The target is alkylmercury lyase from Streptomyces.

Target sequence: MELVVLAVPDCPNAPAMLQRLEQVLPGSAASVDVRVISSEEEAARYGMHGSPTLLVNGADPFAPPRAAVSVSCRIYRDAGGRAAGAPSVQQLAAALQQARPTGG

Starting antibody Fv, numbered sequentially along each chain: VH: QVQLVQSGAEVKKPGASVKVSCKASGYTFTDYGMNWVRQATGQGLEWMGWILPKYDFTGYAQKFQGRVTMTRNTSISTAYMELSSLRSEDTAVYYCARARRFFSGEGLVYWGQGTTVTVSS VL: QSVLTQPPSVSAAPGQKVTISCSGSSSNIGSNKVSWYQQLPGTAPKLLIYDNNKRPSGIPDRFSGSKSGTSATLGITGLQTGDEADYYCGTLDDSGNEYMVFGGGTKLTVL

In silico complex, binder last:
Amino acid sequence: MELVVLAVPDCPNAPAMLQRLEQVLPGSAASVDVRVISSEEEAARYGMHGSPTLLVNGADPFAPPRAAVSVSCRIYRDAGGRAAGAPSVQQLAAALQQARPTGG
Amino acid sequence: QVQLVQSGAEVKKPGASVKVSCKASGYTFTDYGMNWVRQATGQGLEWMGWILPKYDFTGYAQKFQGRVTMTRNTSISTAYMELSSLRSEDTAVYYCARARRFFSGEGLVYWGQGTTVTVSS
Amino acid sequence: QSVLTQPPSVSAAPGQKVTISCSGSSSNIGSNKVSWYQQLPGTAPKLLIYDNNKRPSGIPDRFSGSKSGTSATLGITGLQTGDEADYYCGTLDDSGNEYMVFGGGTKLTVL
């Protein structure tokens, strides 16, 4: 399972996403890459839907149905509808579990 | 054995800057986040920020945003914290601390010996 | 002022037990794992507990941790004079830009 976090420079919410991902991942050997996106062209190339974006095997598990490429701050909503700058630990755990291959 | 060795004590005047170094050994430097925590005399611990050395990616506590810069040199396994526009309230012991895990701001398992920074006029 | 609230001090006799509380909110202790640190006089902090209740190698089992709701507790049994120290809880905070927060610290005196 390949994980990439896309974030613009100095994104205040990217650290929160990274720290929450760590809570749901086994050990320090997790293969989470960070890619800093500094232009609209890079956002399009890597599929960033606002900062931060998580890609799980190249796909954004939180993308809305008509996700647009964006370098803007992204709003995530928890189960109670509250706005946040990154998905909750529970949301991340669910997204990663859905992406895990069976067997192995 | 994991070791974090910090640069020596510093005495500064208000308005100056200070840069503290933290040399890591005994582990793969780029595999773990490096945190900076300070403690004024008789006070508690205050988290300042962290750097992820592999990507030169940083996160700073709001209180220090705009005054702190965290950097590293991966070829010598060394992290740096620079604090500018110093005030007397910045007088403290500054610690580097390695996270237990890759991105963690929690579970700070290895600590440097501390660097005393004194800001006096 | 600390985001996490600890009693300023606790005391007990050698051989007894104490608990040290750490009170937070849904954005920190309620949503995140808690760590505890011991700071002996004149030394750097030392990790005692991580992931709410786990001990690093070398920490004796008389140190224990627990978490319930928005509160965490450090337990120390069989108190020794060498346990006199400051104790801090720490956790992530999901609000604002504060990524890690500490409690204000608790001074343990062994009488």

All structures and binding outcomes here are computed predictions, not assay measurements.

## Variant 1

The starting design, the first parent, receives two heavy-chain substitutions: phenylalanine 103 to arginine and glycine 105 to glutamate. Phe103 rests against target Leu18, Glu22 and Val32, its backbone hydrogen-bonding to Glu22, while Gly105 grazes target Gln19. The variant ranks far worse and yields no reliable complex. Charge may be unwelcome beside the target's nonpolar side chains, though either substitution could be responsible.

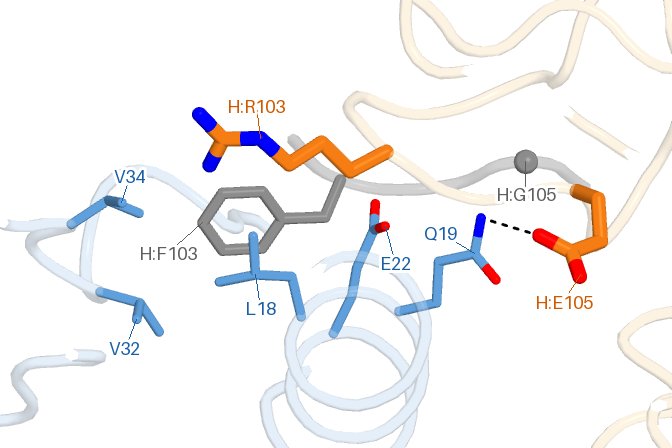
Heavy-chain phenylalanine 103 to arginine and glycine 105 to glutamate, old side chains gray and new orange, with target Leu18, Gln19, Glu22 and Val32 in blue. Each close-up shows one of several predicted models, with close polar atoms joined by dashes; the text counts only contacts that most of the models share.

## Variant 2

Heavy-chain arginine 101 changes to glutamate, and phenylalanine 103 to proline. Both old residues touch target Glu22, and Arg101 hydrogen-bonds to the backbone of Glu22 and Leu25. By the score, the pair is far inferior. Its placement is uncertain, but glutamate plausibly repels Glu22, and proline lacks both an aromatic ring and a backbone hydrogen-bond donor.

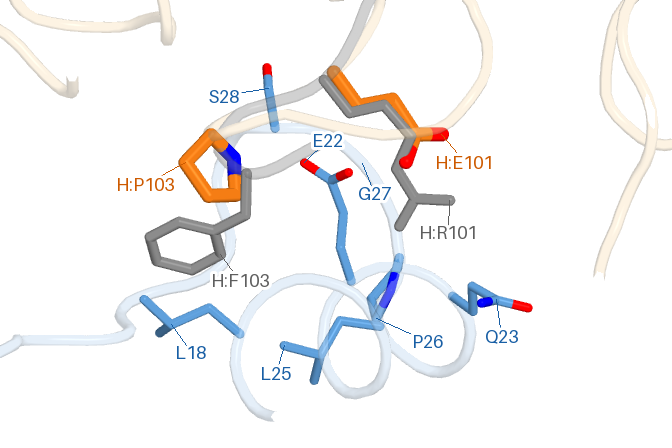
Heavy-chain arginine 101 to glutamate and phenylalanine 103 to proline, overlaid on the parent's pose near target Leu18, Glu22 and Leu25.

## Variant 3

Light-chain leucine 92, which lies against target Gln19, changes to lysine. This substitution alone ranks far worse. No dependable binding geometry emerges, perhaps because a charged amine is costly to bury in leucine's place.

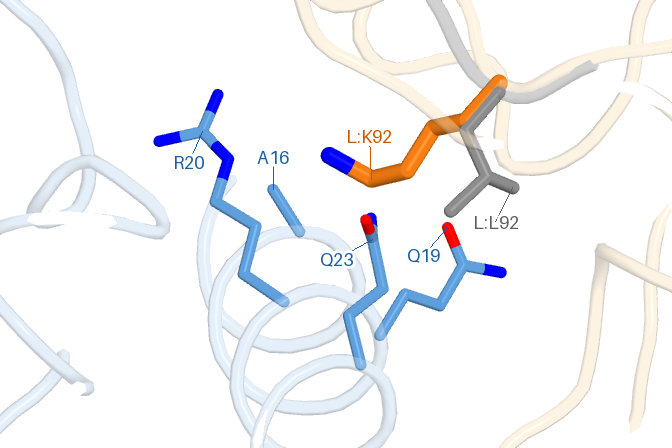
Light-chain leucine 92 to lysine, overlaid on the parent's pose near target Gln19, Arg20 and Gln23.

## Variant 4

Heavy-chain phenylalanine 102 to leucine accompanies light-chain serine 27 to arginine. Phe102 bonds to target Glu22 through its own backbone, and Ser27 has no persistent contact. The variant ranks better and becomes the parent. Leu102 keeps the backbone bond, while Arg27 sits near the similarly charged target Arg82. These contacts do not explain the gain.

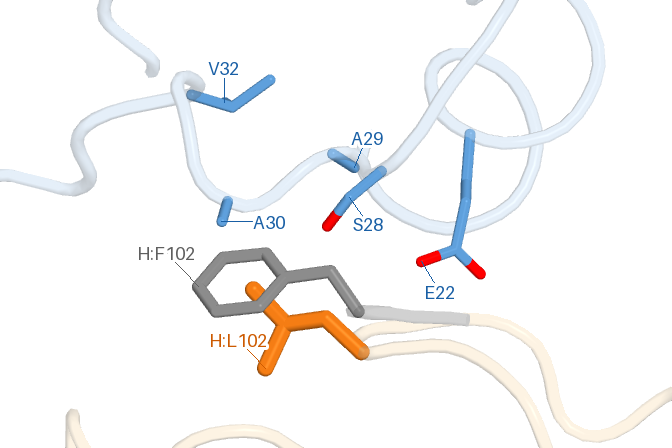
Heavy-chain phenylalanine 102 to leucine, with target Glu22, Ala29 and Ala30.

## Variant 5

Heavy-chain arginine 101 changes to glutamate, and leucine 102 back to phenylalanine. In this parent, Arg101 forms a salt bridge with target Glu22, to which the Leu102 backbone also bonds. The result is inferior by the score. Phe102 adds contact with target Ala30, but Glu101 puts negative charge beside Glu22. Repulsion is a likely cause, although the reversion may contribute.

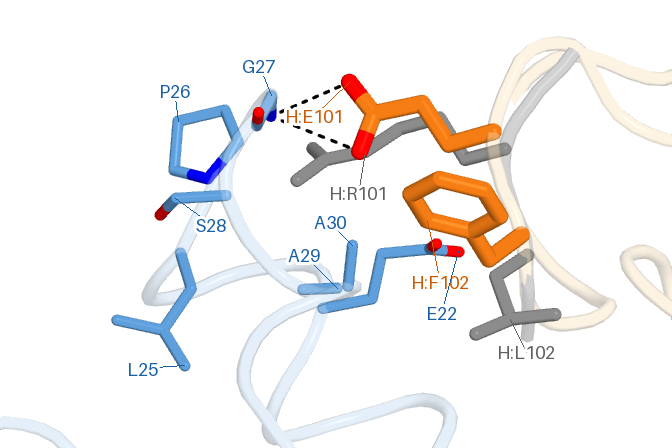
Heavy-chain arginine 101 to glutamate and leucine 102 to phenylalanine, with target Glu22, Gly27 and Ala30.

## Variant 6

Heavy-chain phenylalanine 103 to histidine is paired with light-chain tyrosine 99 to valine. Phe103 here touches target Leu18, Gln19, Glu22, Ala29 and Val32, whereas Tyr99 makes no lasting contact. The ranking is about the same, and the parent stays. His103 still meets Leu18 and Glu22, and Val99 brushes Gln19. The heavy-chain loop loses backbone bonds to Glu22 but gains one to Gln19. Histidine's flat ring may preserve enough packing.

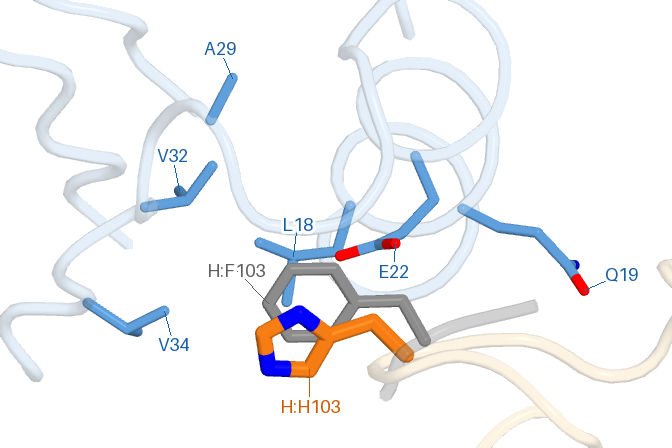
Heavy-chain phenylalanine 103 to histidine, with target Leu18, Glu22 and Val32.

## Variant 7

Heavy-chain arginine 101 changes to asparagine. Besides its salt bridge, the arginine hydrogen-bonds to the target backbone at Glu22 and Gly27. The variant ranks roughly level with the parent, which is retained. Asn101 keeps only the packing against Glu22, and the light-chain Asp94 backbone gains a bond to target Arg20. Positive charge at 101 therefore seems dispensable.

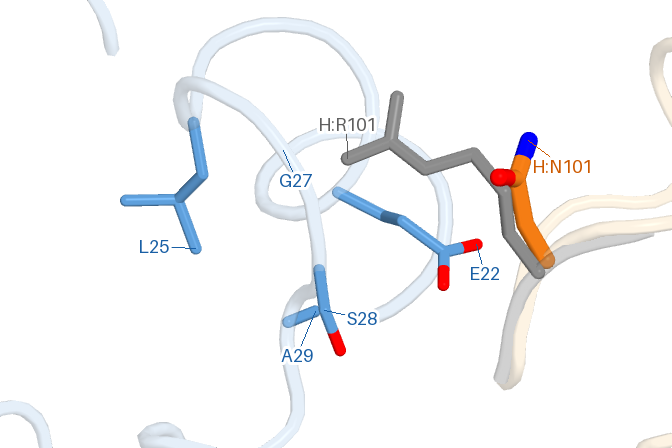
Heavy-chain arginine 101 to asparagine, with target Glu22, Leu25 and Gly27.

## Variant 8

The heavy-chain substitutions are glycine 59 to leucine and phenylalanine 103 to tyrosine. Gly59 scarcely reaches target Pro15, while Phe103 covers the patch around target Leu18, Glu22 and Val32. Superior by the score, this variant becomes the parent. Leu59 packs against Pro15, and Tyr103 keeps the main ring contacts while adding a hydrogen bond to the Val32 backbone. Either may help: leucine fills space that glycine leaves empty, and tyrosine's hydroxyl suits a polar backbone group bordering a nonpolar patch.

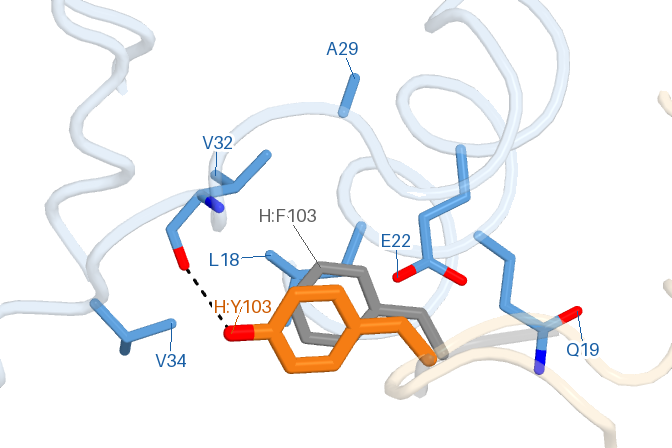
Heavy-chain phenylalanine 103 to tyrosine, with target Leu18, Glu22 and Val32.

## Variant 9

Light-chain asparagine 32, in contact with target Gln23, changes to tyrosine. The variant ranks better and is carried forward as the parent. Tyr32 retains Gln23, reaches target Val89 and hydrogen-bonds to target Arg20. The longer side chain's contacts apparently outweigh packing lost elsewhere with target Leu18 and Arg20.

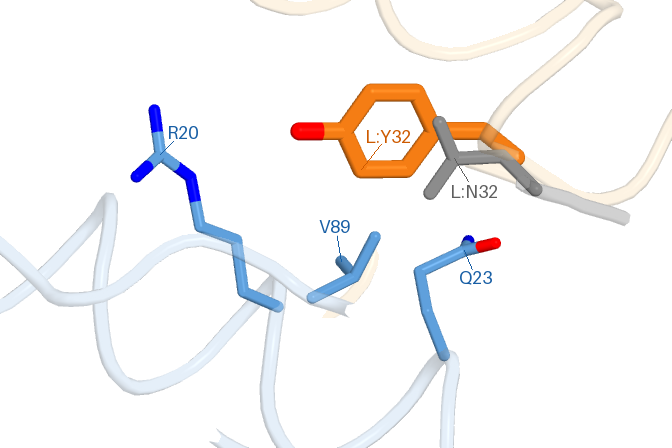
Light-chain asparagine 32 to tyrosine, with target Arg20, Gln23 and Val89.

## Variant 10

Heavy-chain tyrosine 103 to threonine comes with light-chain lysine 33 to histidine. Tyr103 spans target Leu18, Glu22 and Val32, and Lys33 both touches and hydrogen-bonds to target Gln23. Together they rank far worse. His33 preserves the Gln23 contacts, and Thr103 bonds to Glu22 but loses Val32. Threonine's short reach is the likelier cause, though it is not tested alone.

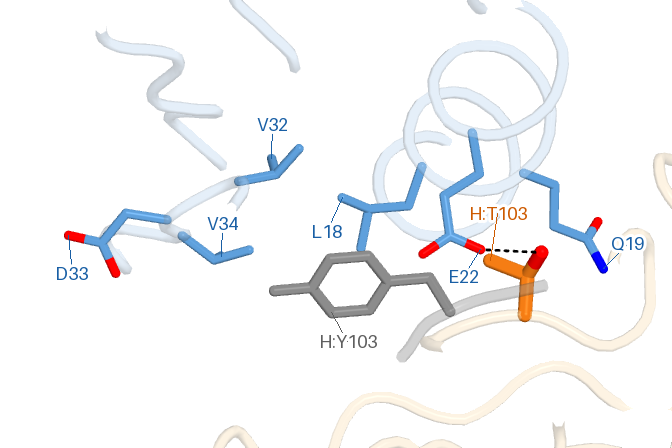
Heavy-chain tyrosine 103 to threonine, with target Leu18, Glu22 and Val32.

## Variant 11

Heavy-chain aspartate 56 changes to asparagine, and light-chain tyrosine 32 to glutamate. Asp56 lies near another acid, target Asp10, while Tyr32 engages target Arg20, Gln23 and Val89. The combination is far inferior by the score. Asn56 has no stable contact, and Glu32 only hydrogen-bonds to Gln23. Losing the ring probably costs more than any relief of repulsion returns.

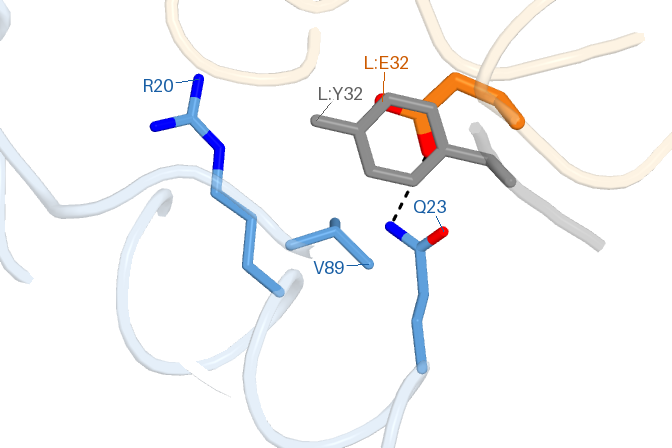
Light-chain tyrosine 32 to glutamate, with target Arg20, Gln23 and Val89.

## Variant 12

Heavy-chain tyrosine 103 to threonine now joins light-chain serine 31 to arginine. Tyr103 reaches across to target Val32, and Ser31 skims target Val89 and Gln90. This pairing ranks far worse. Arg31 settles against Val89, but Thr103 again misses Val32, and heavy-chain Arg101 loses contacts with target Glu22. A large drop with two different partners suggests that threonine is the common cause.

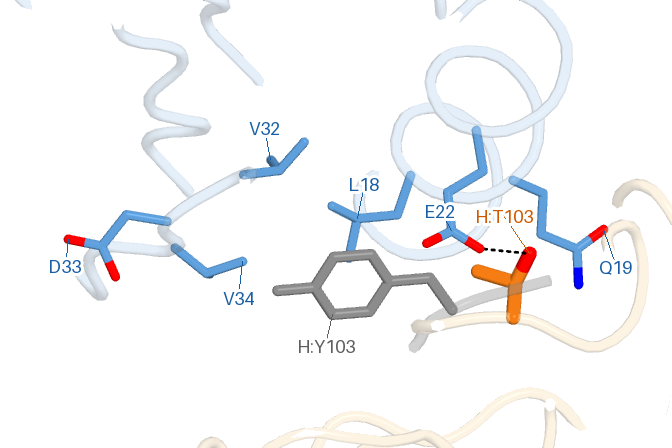
Heavy-chain tyrosine 103 to threonine, with target Gln19, Glu22 and Val32.

## Variant 13

Heavy-chain threonine 58 changes to tryptophan, and light-chain aspartate 94 to tyrosine. The old residues lightly touch target Pro15 and Arg20, respectively. By the score, the variant is far inferior. Neither new ring makes substantial contact, heavy-chain Tyr103 loses packing with target Val32, and light-chain Tyr32 loses its bond to Arg20. Added bulk, lost charge or both may unsettle the interface.

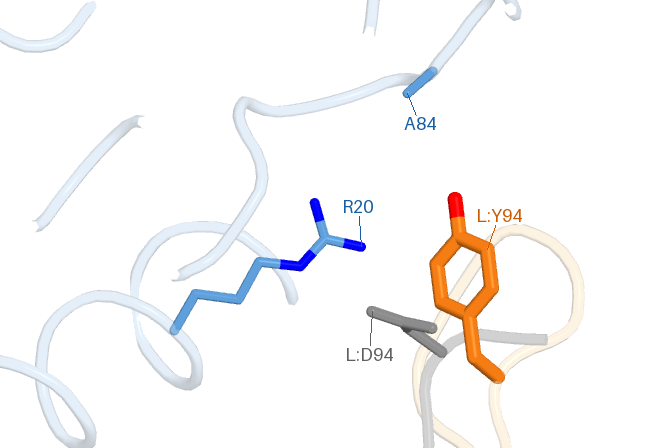
Light-chain aspartate 94 to tyrosine, with target Arg20 and Ala84.

## Variant 14

Heavy-chain tryptophan 50, which rests on target Pro15, changes to lysine. It ranks worse than the parent. Lys50 hydrogen-bonds to target Gln19, while heavy-chain Leu52 and Phe57 take up contact with Pro15. Aromatic faces pair well with proline rings, and these replacements seem not to compensate.

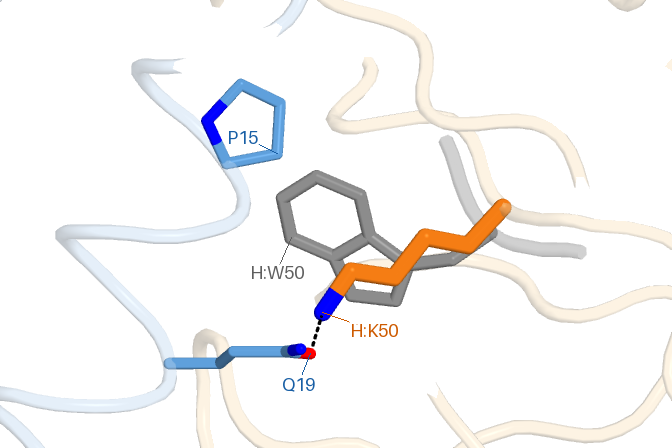
Heavy-chain tryptophan 50 to lysine, with target Pro15 and Gln19.

## Variant 15

Heavy-chain tyrosine 55 and light-chain lysine 33 both change to serine. Tyr55 lies across target Val34 and Val36, and Lys33 holds target Gln23. The variant is inferior by the score. Each serine makes only glancing contact with those partners, so insufficient reach at either site could explain the decline.

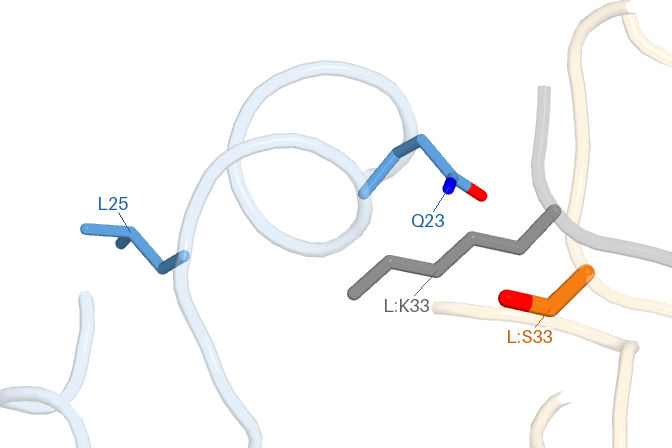
Light-chain lysine 33 to serine, with target Gln23 and Leu25.

## Variant 16

Heavy-chain arginine 101 to histidine is combined with light-chain lysine 33 to glutamate. Both old residues hydrogen-bond to the target backbone, Arg101 at Glu22 and Leu25, and Lys33 at Gln23. The variant ranks far worse, with no trustworthy complex to inspect. Glutamate may be ill suited to the carbonyl oxygens at this helix end, although an effect of histidine cannot be excluded.

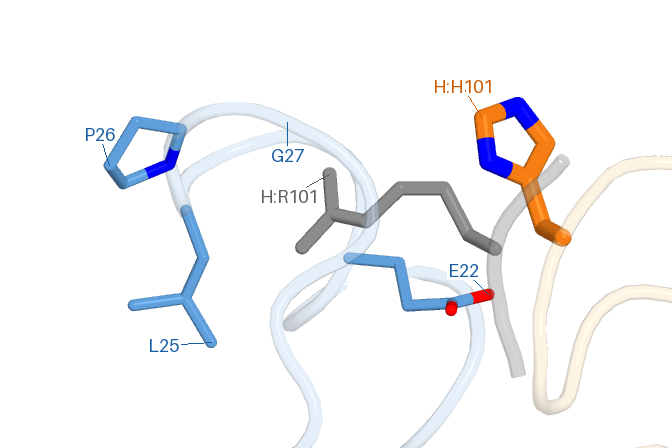
Heavy-chain arginine 101 to histidine, with target Glu22, Leu25 and Gly27.

## Variant 17

Light-chain aspartate 94, in marginal contact with target Arg20, changes to asparagine. The substitution ranks worse. Asn94 touches Arg20 just as lightly. Because the two side chains are similar in shape, the loss of longer-range charge attraction is a reasonable explanation.

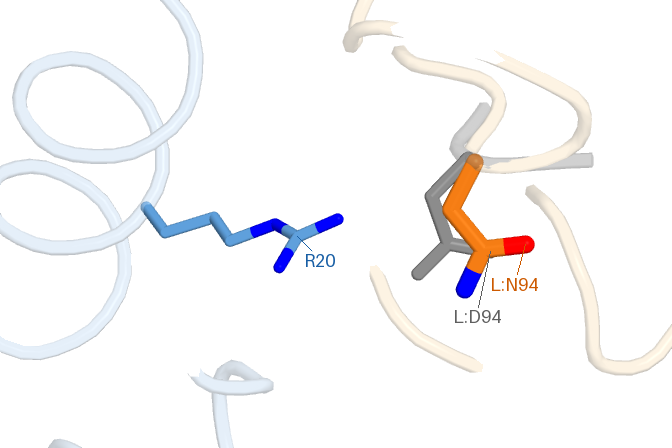
Light-chain aspartate 94 to asparagine, with target Arg20.

## The resulting design

Variant 9 is the best overall and ranks far better than the start, with a confidently predicted interface. Its accumulated substitutions give heavy-chain Leu59, Leu102 and Tyr103, and light-chain Arg27 and Tyr32.

Its sequence: VH: QVQLVQSGAEVKKPGASVKVSCKASGYTFTDYGMNWVRQATGQGLEWMGWILPKYDFTLYAQKFQGRVTMTRNTSISTAYMELSSLRSEDTAVYYCARARRLYSGEGLVYWGQGTTVTVSS VL: QSVLTQPPSVSAAPGQKVTISCSGSSRNIGSYKVSWYQQLPGTAPKLLIYDNNKRPSGIPDRFSGSKSGTSATLGITGLQTGDEADYYCGTLDDSGNEYMVFGGGTKLTVL

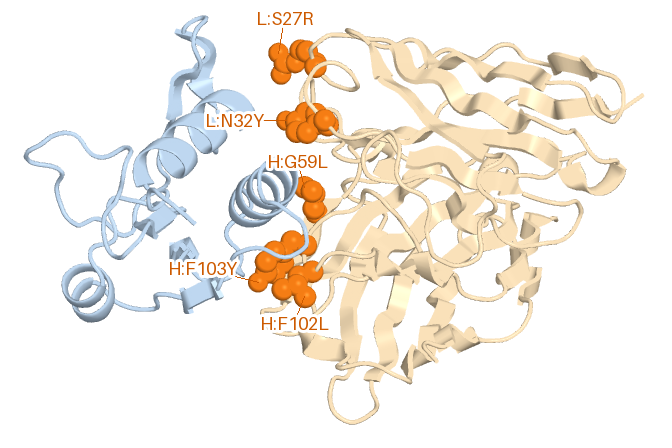
The final complex, target pale blue and antibody pale orange, with side chains that differ from the start as orange spheres.

## What the predictions favor

The predictions favor an aromatic ring at heavy-chain 103 against target Leu18 and Glu22, with tyrosine also bonding to the Val32 backbone. They favor heavy-chain Trp50 on target Pro15 and, judging from paired substitutions, Leu59 beside it and Tyr55 over target Val34 and Val36. Heavy-chain 101 accepts arginine or asparagine.

The preferred light-chain residues are Tyr32 spanning target Arg20, Gln23 and Val89, nonpolar Leu92 against target Gln19, and acidic Asp94 near Arg20. Light-chain 33 appears to need enough reach to hydrogen-bond with target Gln23, as lysine does.

Single substitutions argue against lysine at heavy-chain 50 or light-chain 92, and against neutralizing light-chain Asp94. Paired substitutions warn, less conclusively, against glutamate at heavy-chain 101 or light-chain 32 or 33, and against arginine, proline or threonine at heavy-chain 103.